Side-chain edits to a minibinder against an acyl-CoA thioesterase

The target was an acyl-CoA thioesterase from Actinomycetota, possibly a single domain of it: MAFHYQFRPRYIDCDAQKVMHNANYLAYVDDAVDCFFRSRLGGFEEVGFDAMVKKATVEWQAPARMHDIVDCDVRISRWGNTSFDVEVVGTIHGEPCFTAFVVNVSTTPGAPVPTPVPEHVRAALSE

The starting design was a 67-residue minibinder: GKEKVIKEVEELIEQAEGKEAYGFYKSALELMIAHRNSEEQLAKMREQVRKYLETGEFSFTMEIDFR

A model of the two together, with the target as the first chain:
Amino acid sequence: MAFHYQFRPRYIDCDAQKVMHNANYLAYVDDAVDCFFRSRLGGFEEVGFDAMVKKATVEWQAPARMHDIVDCDVRISRWGNTSFDVEVVGTIHGEPCFTAFVVNVSTTPGAPVPTPVPEHVRAALSE
Amino acid sequence: GKEKVIKEVEELIEQAEGKEAYGFYKSALELMIAHRNSEEQLAKMREQVRKYLETGEFSFTMEIDFR
């Protein structure tokens, strides 16, 4: 089941023509994924889980502008053993804006070493 | 090499000054350079900017590898 997230580009996110800078999408994508994790898992230390981003690929169909409301659906798109992909699909009034594919590596808090995704984490993020 | 492709991309982006996606492409190139994107990824951006200049249609894909 997808997790819903919403953002609105602010003045500081945009250029003089009120078009959102490319680089500022990644900050919102990162926040969307973090909110998704927190909504399903709560505190990472409490569940013994952490994730590190290895790669992000973003495809844009249209640039967002200041005052747009960007609706994002966040879901797991692929499970691996120590890795998993998070997909973020952004739309504006139902029209395509971007799709981000974020490759995460499962780790434990304080230890940046790939570890298998715990069963309870996989179950919670798959809901 | 990569430095030549970067200069080519910069020149194409400057031709987009005044157009809607100018700031988008400018910030995208800065991000790709900061993340040391490959020559192949930069060449793909070059073609995407060229298409935007020729047609006015926006479509863009970017990949960032984190360390």

The site comprised a target strand from Val53 to Trp60, the loop following it, and a loop and helix spanning Gln17 to Leu26. The binder's C-terminal strand paired with the target strand, while its second helix lay against target Asn22 and Ala23. All structures were predicted, and every verdict on binding was computed from their interfaces rather than measured. Each edit was made to the parent sequence, meaning the best design up to that point.

Trial 1. Leucine 31 was changed to isoleucine in the binder's second helix, where the leucine touched target Ala23 and Leu26. The variant was flagged as probably indistinguishable from the parent sequence and was not kept. Isoleucine reached only Ala23, suggesting that the Leu26 contact contributed little.

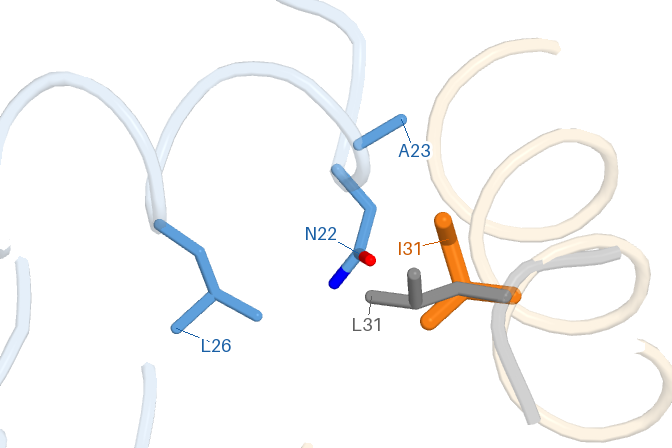
Leucine 31 to isoleucine beside target Asn22, Ala23 and Leu26, with the old side chain gray, the new one orange and target residues blue. Dashes in these pictures mark polar contacts in a single prediction; the text counts only contacts that most of the models share.

Trial 2. The edit was phenylalanine 66 to lysine, at a strand residue that rested on target Val53, Lys54 and Lys55 and formed a backbone hydrogen bond with Lys54. It seemed to diminish predicted affinity and was discarded. Lysine kept that bond but packed only against Val53, and several contacts shifted elsewhere. A positive charge probably suited the neighbouring target lysines less than a ring lying across their aliphatic portions.

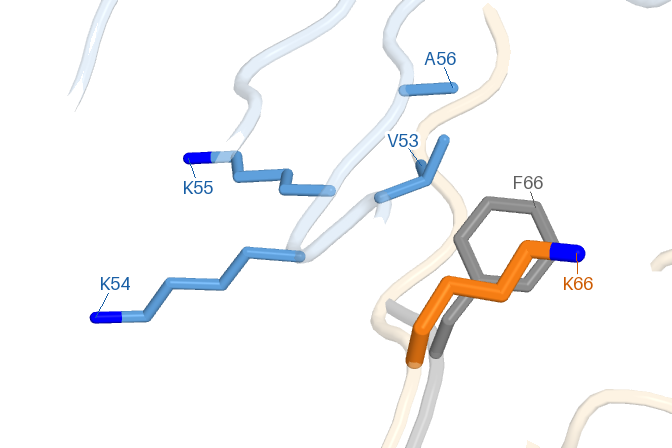
Phenylalanine 66 to lysine, with target Val53 to Ala56.

Trial 3. Aspartate 65, which lay against target Lys55, was changed to glutamate. Under this edit, predicted affinity moved upward, and the variant became the parent sequence. Glutamate touched the same lysine, so the contacts did not explain the gain. Its extra methylene may have placed the negative charge more favourably, and glutamate generally suits strands better than aspartate.

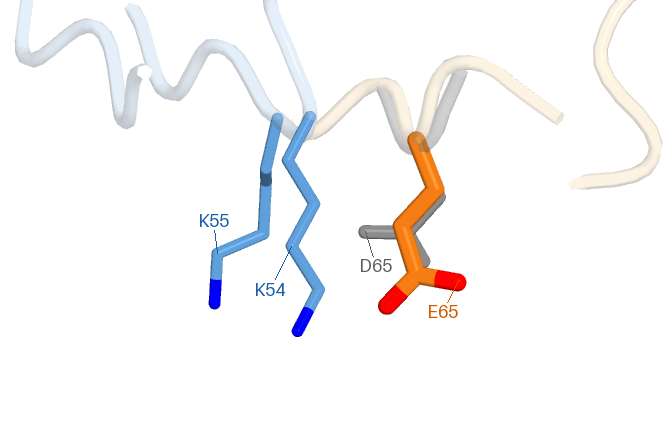
Aspartate 65 to glutamate, with target Lys54 and Lys55.

Trial 4. Phenylalanine 58 to glutamate altered a binder loop residue that covered target Trp60, Gln61, Ala62 and Pro63. The result was a probable large impairment, and the edit was dropped. The variant could not be placed reliably on the target, presumably because a carboxylate was a poor cover for this largely nonpolar patch.

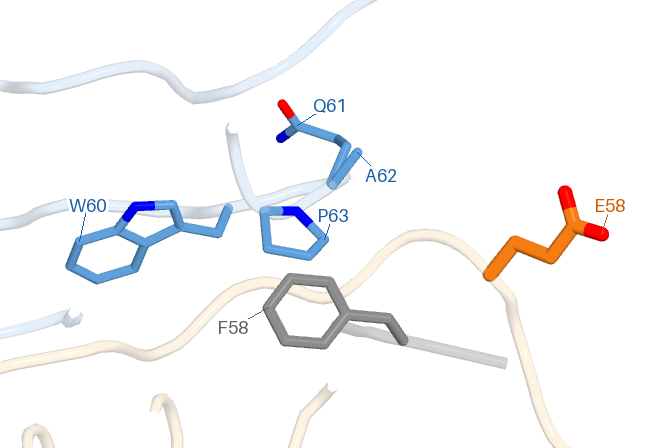
Phenylalanine 58 to glutamate, laid onto the parent's pose, with target Trp60 to Pro63.

Trial 5. Glutamate 20, a loop residue that formed a salt bridge with target Arg65, was changed to alanine. The variant was flagged as probably far looser than the parent sequence and was set aside. Alanine only grazed target Val19, and the lost charge pair was the likely cause.

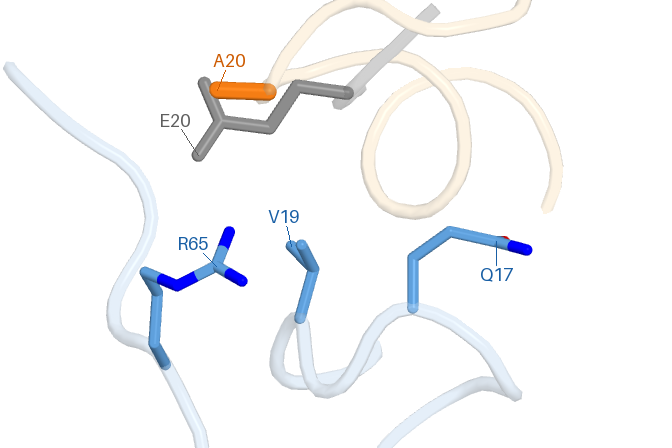
Glutamate 20 to alanine, with target Gln17, Val19 and Arg65.

Trial 6. The edit was alanine 28 to leucine, where the binder's second helix met target Asn22. It seemed to diminish predicted affinity sharply and was not retained. No dependable binding arrangement emerged, suggesting that the helix sat too close to Asn22 to accommodate a larger side chain.

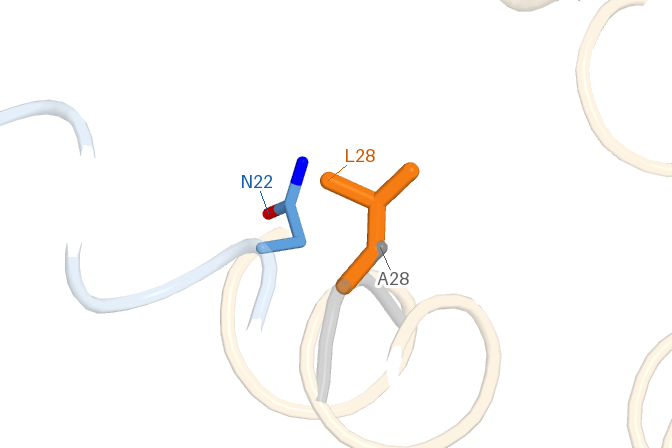
Alanine 28 to leucine, laid onto the parent's pose, with target Asn22.

Trial 7. Glutamate 20, the partner of target Arg65, was next changed to proline. Under this edit, modelled affinity moved steeply downward, and the parent sequence stood. Proline scarcely reached target Val19, and binder Phe24 lost contact with target Tyr25. Proline may have strained the loop, but the missing salt bridge was the simpler explanation, since alanine had also fared badly.

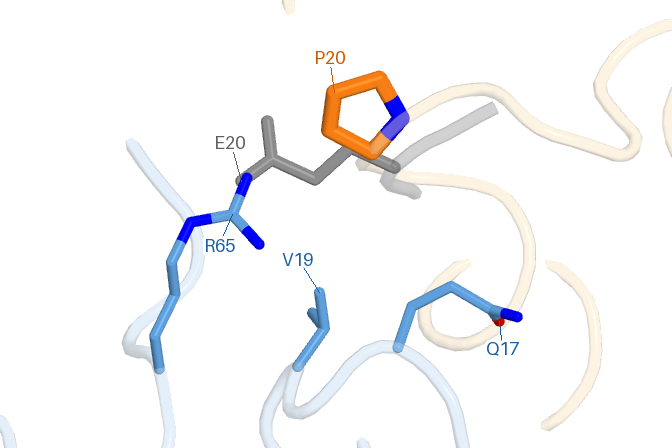
Glutamate 20 to proline, with target Gln17, Val19 and Arg65.

Trial 8. Phenylalanine 24 to methionine replaced a helix residue nestled against target Asn22, Tyr25 and Trp60. This was a probable large impairment and was rejected. Methionine kept Tyr25 and Trp60 and reached target Pro63, but both it and binder Ala28 were out of contact with Asn22. A flexible chain apparently filled this aromatic recess less well than a flat ring.

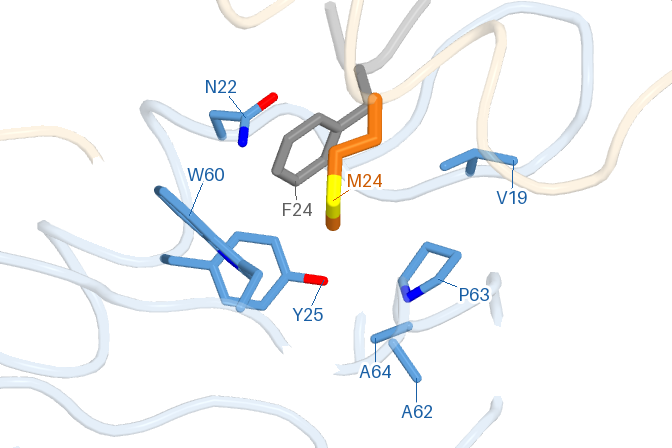
Phenylalanine 24 to methionine, with target residues including Asn22, Tyr25, Trp60 and Pro63.

Trial 9. Leucine 31 to isoleucine was repeated, now with binder Glu65 present and the leucine touching only target Ala23. The variant was flagged as probably indistinguishable from the parent sequence, so leucine stayed. Isoleucine made the same contact, consistent with a position that accepted either isomer.

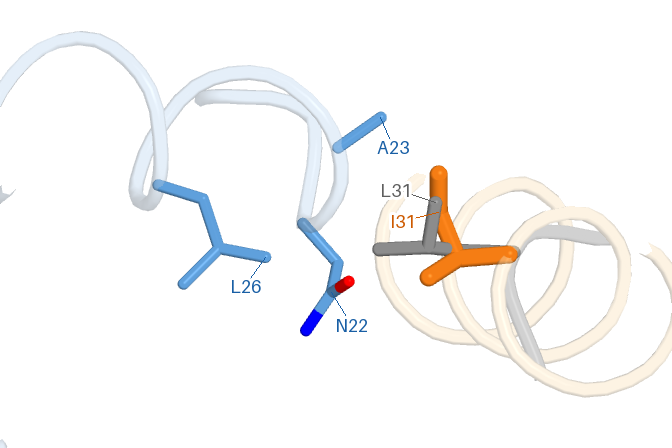
Leucine 31 to isoleucine, with target Asn22, Ala23 and Leu26.

Trial 10. Phenylalanine 60 was changed to arginine in the binder strand, where it packed against target Trp60 and hydrogen-bonded to it backbone to backbone. The edit seemed to diminish predicted affinity greatly and was discarded. The variant's position on the target was uncertain. Although arginine can stack on tryptophan, its charge was probably costly in this hydrophobic cluster.

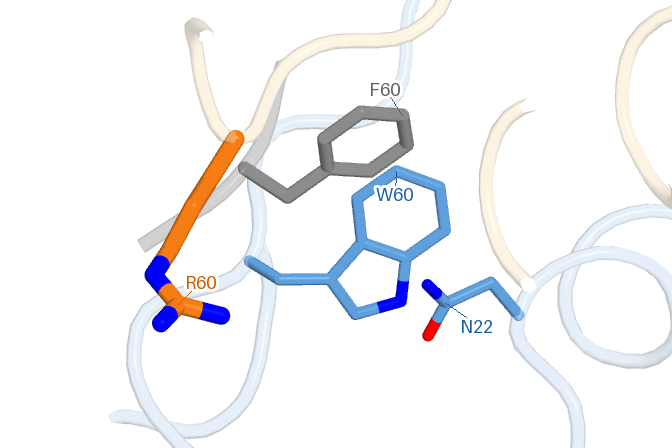
Phenylalanine 60 to arginine, with target Asn22 and Trp60.

Trial 11. The edit was tyrosine 25 to phenylalanine, at a binder helix position with no consistent target contact. Under it, predicted affinity moved upward, and the variant became the parent sequence. Phenylalanine likewise stayed clear of the target, leaving the gain unexplained by its contacts. Removing the hydroxyl may have improved packing within the binder.

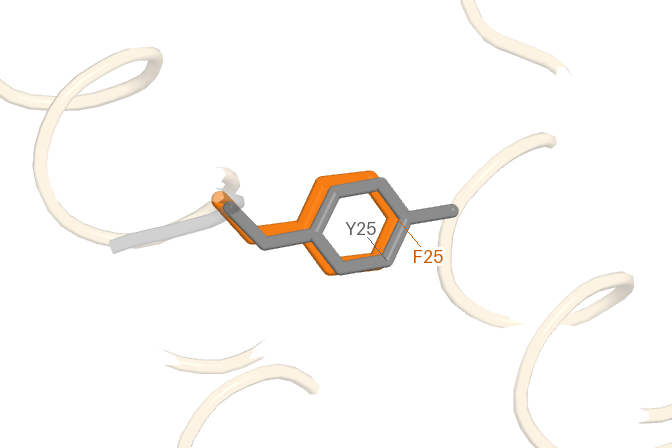
Tyrosine 25 to phenylalanine, with no target residue near enough to be drawn.

Trial 12. Phenylalanine 24, still against target Asn22, Tyr25 and Trp60, was changed to leucine. The outcome was a probable large impairment, and the edit was dropped. No trustworthy complex was obtained. Together with the methionine result, this suggested that hydrophobicity alone could not replace the ring.

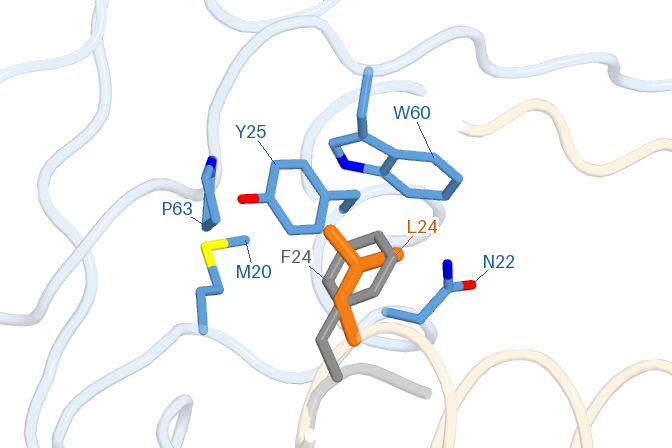
Phenylalanine 24 to leucine, with target residues including Asn22, Tyr25 and Trp60.

Trial 13. Methionine 62 to tyrosine altered a strand residue that touched target Asn22 and Trp60 and shared a backbone hydrogen bond with target Val58. The variant was flagged as probably much looser than the parent sequence and was not kept. Tyrosine preserved the bond and the Trp60 contact but exchanged Asn22 for target Leu26. The rigid, bulkier ring probably could not follow the space that methionine had occupied.

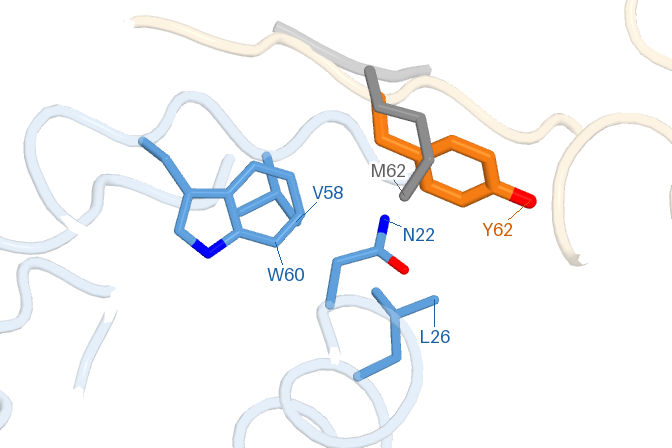
Methionine 62 to tyrosine, with target Asn22, Leu26, Val58 and Trp60.

Trial 14. The edit was phenylalanine 24 to glycine, removing the ring that met target Asn22, Tyr25 and Trp60. It seemed to diminish predicted affinity severely and was rejected. Glycine only brushed Asn22, from which binder Ala28 and Met62 also disengaged. The emptied recess was the likely cause, perhaps compounded by glycine's tendency to weaken helices.

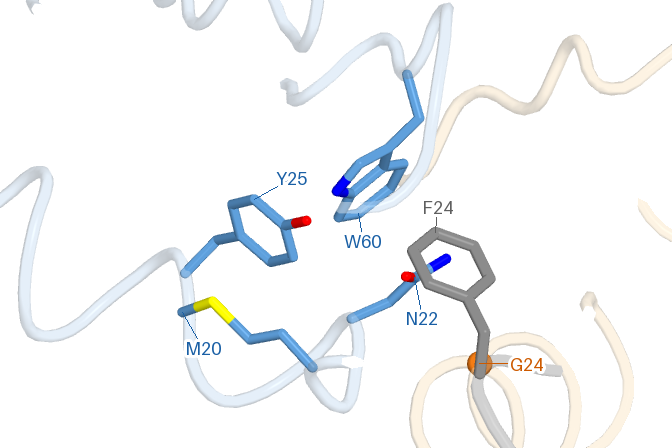
Phenylalanine 24 to glycine, with target Met20, Asn22, Tyr25 and Trp60.

Trial 15. Leucine 31, in contact with target Ala23, was changed to phenylalanine. Under this edit, computed affinity moved far downward, and the parent sequence was unchanged. The ring touched both Ala23 and target Leu26, while binder Glu20 lost a contact with target Pro63. Since isoleucine had been tolerated, the extra bulk may have disturbed the seating of the helix.

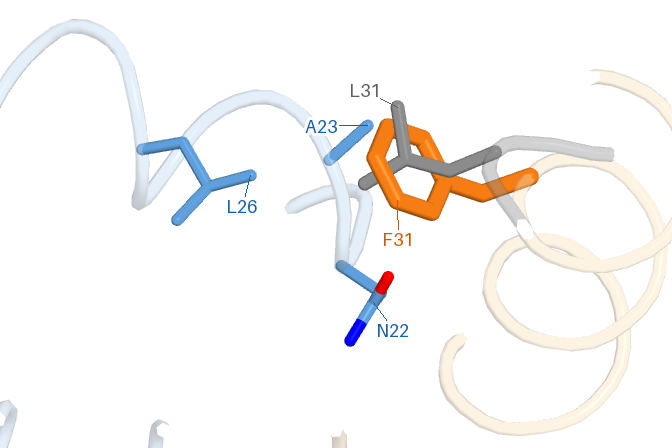
Leucine 31 to phenylalanine, with target Asn22, Ala23 and Leu26.

Trial 16. Alanine 21 to methionine lengthened a binder loop residue that had no lasting contact with the target. This was a probable improvement, and the variant became the parent sequence. Methionine reached target Val19 and Pro63. Binder Glu20 shifted its packing from Pro63 to Val19, and binder Ser27 gained packing against target Asn22. The added nonpolar contact apparently outweighed the loss of a salt bridge between binder Glu63 and target Lys55.

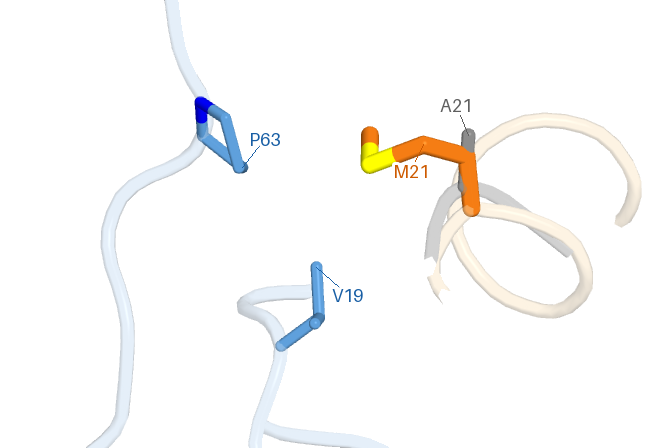
Alanine 21 to methionine, with target Val19 and Pro63.

Trial 17. Methionine 21, spanning target Val19 and Pro63, was changed to isoleucine. The variant was flagged as probably looser than the parent sequence and was set aside. Isoleucine touched only Pro63, and binder Ser27 lost its packing on target Asn22 and its hydrogen bond to the backbone of target Ala23. Like alanine, the branched side chain probably lacked the reach to span the patch.

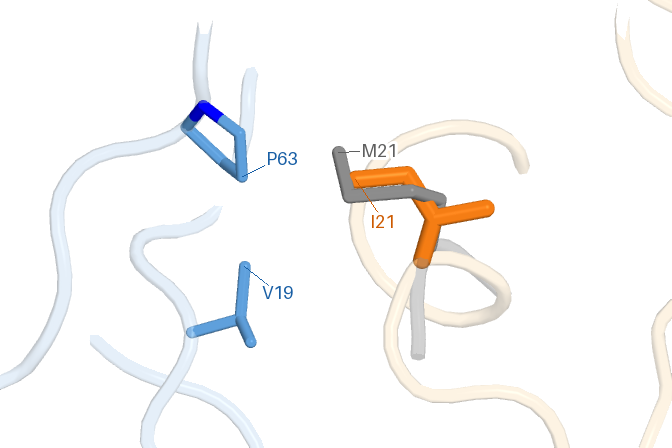
Methionine 21 to isoleucine, with target Val19 and Pro63.

The best design carried aspartate 65 to glutamate, tyrosine 25 to phenylalanine and alanine 21 to methionine. It was predicted to bind far better than the starting design, with a confidently modelled interface. Its sequence was: GKEKVIKEVEELIEQAEGKEMYGFFKSALELMIAHRNSEEQLAKMREQVRKYLETGEFSFTMEIEFR

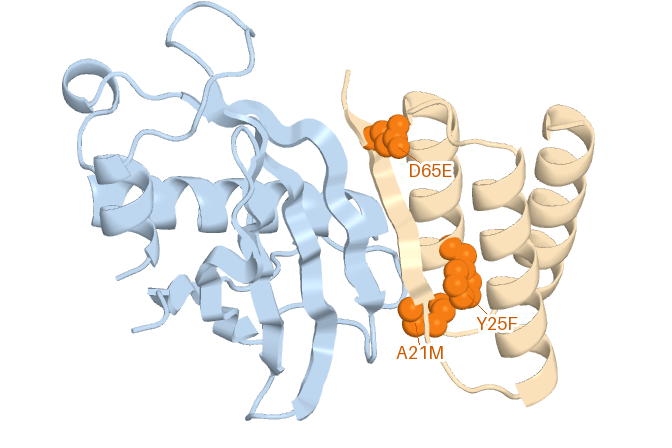
The final complex, with the target pale blue, the binder pale orange and side chains that differ from the start as orange spheres.

The predictions favoured a binder that paired its strand with target Lys54 to Trp60 and surrounded Trp60 with phenylalanines at binder positions 24, 58 and 60 and a flexible methionine at 62. They also favoured Glu20 opposite target Arg65, the long nonpolar Met21 across target Val19 and Pro63, and Glu65 and Phe66 beside target Lys55. Along the binder helix, they preferred a small residue at 28, leucine or isoleucine at 31 and, away from the interface, phenylalanine at 25. They argued against charges at binder positions 58, 60 and 66, removal of the acid at 20 or the ring at 24, a shorter side chain at 21, and added bulk at 28, 31 or 62.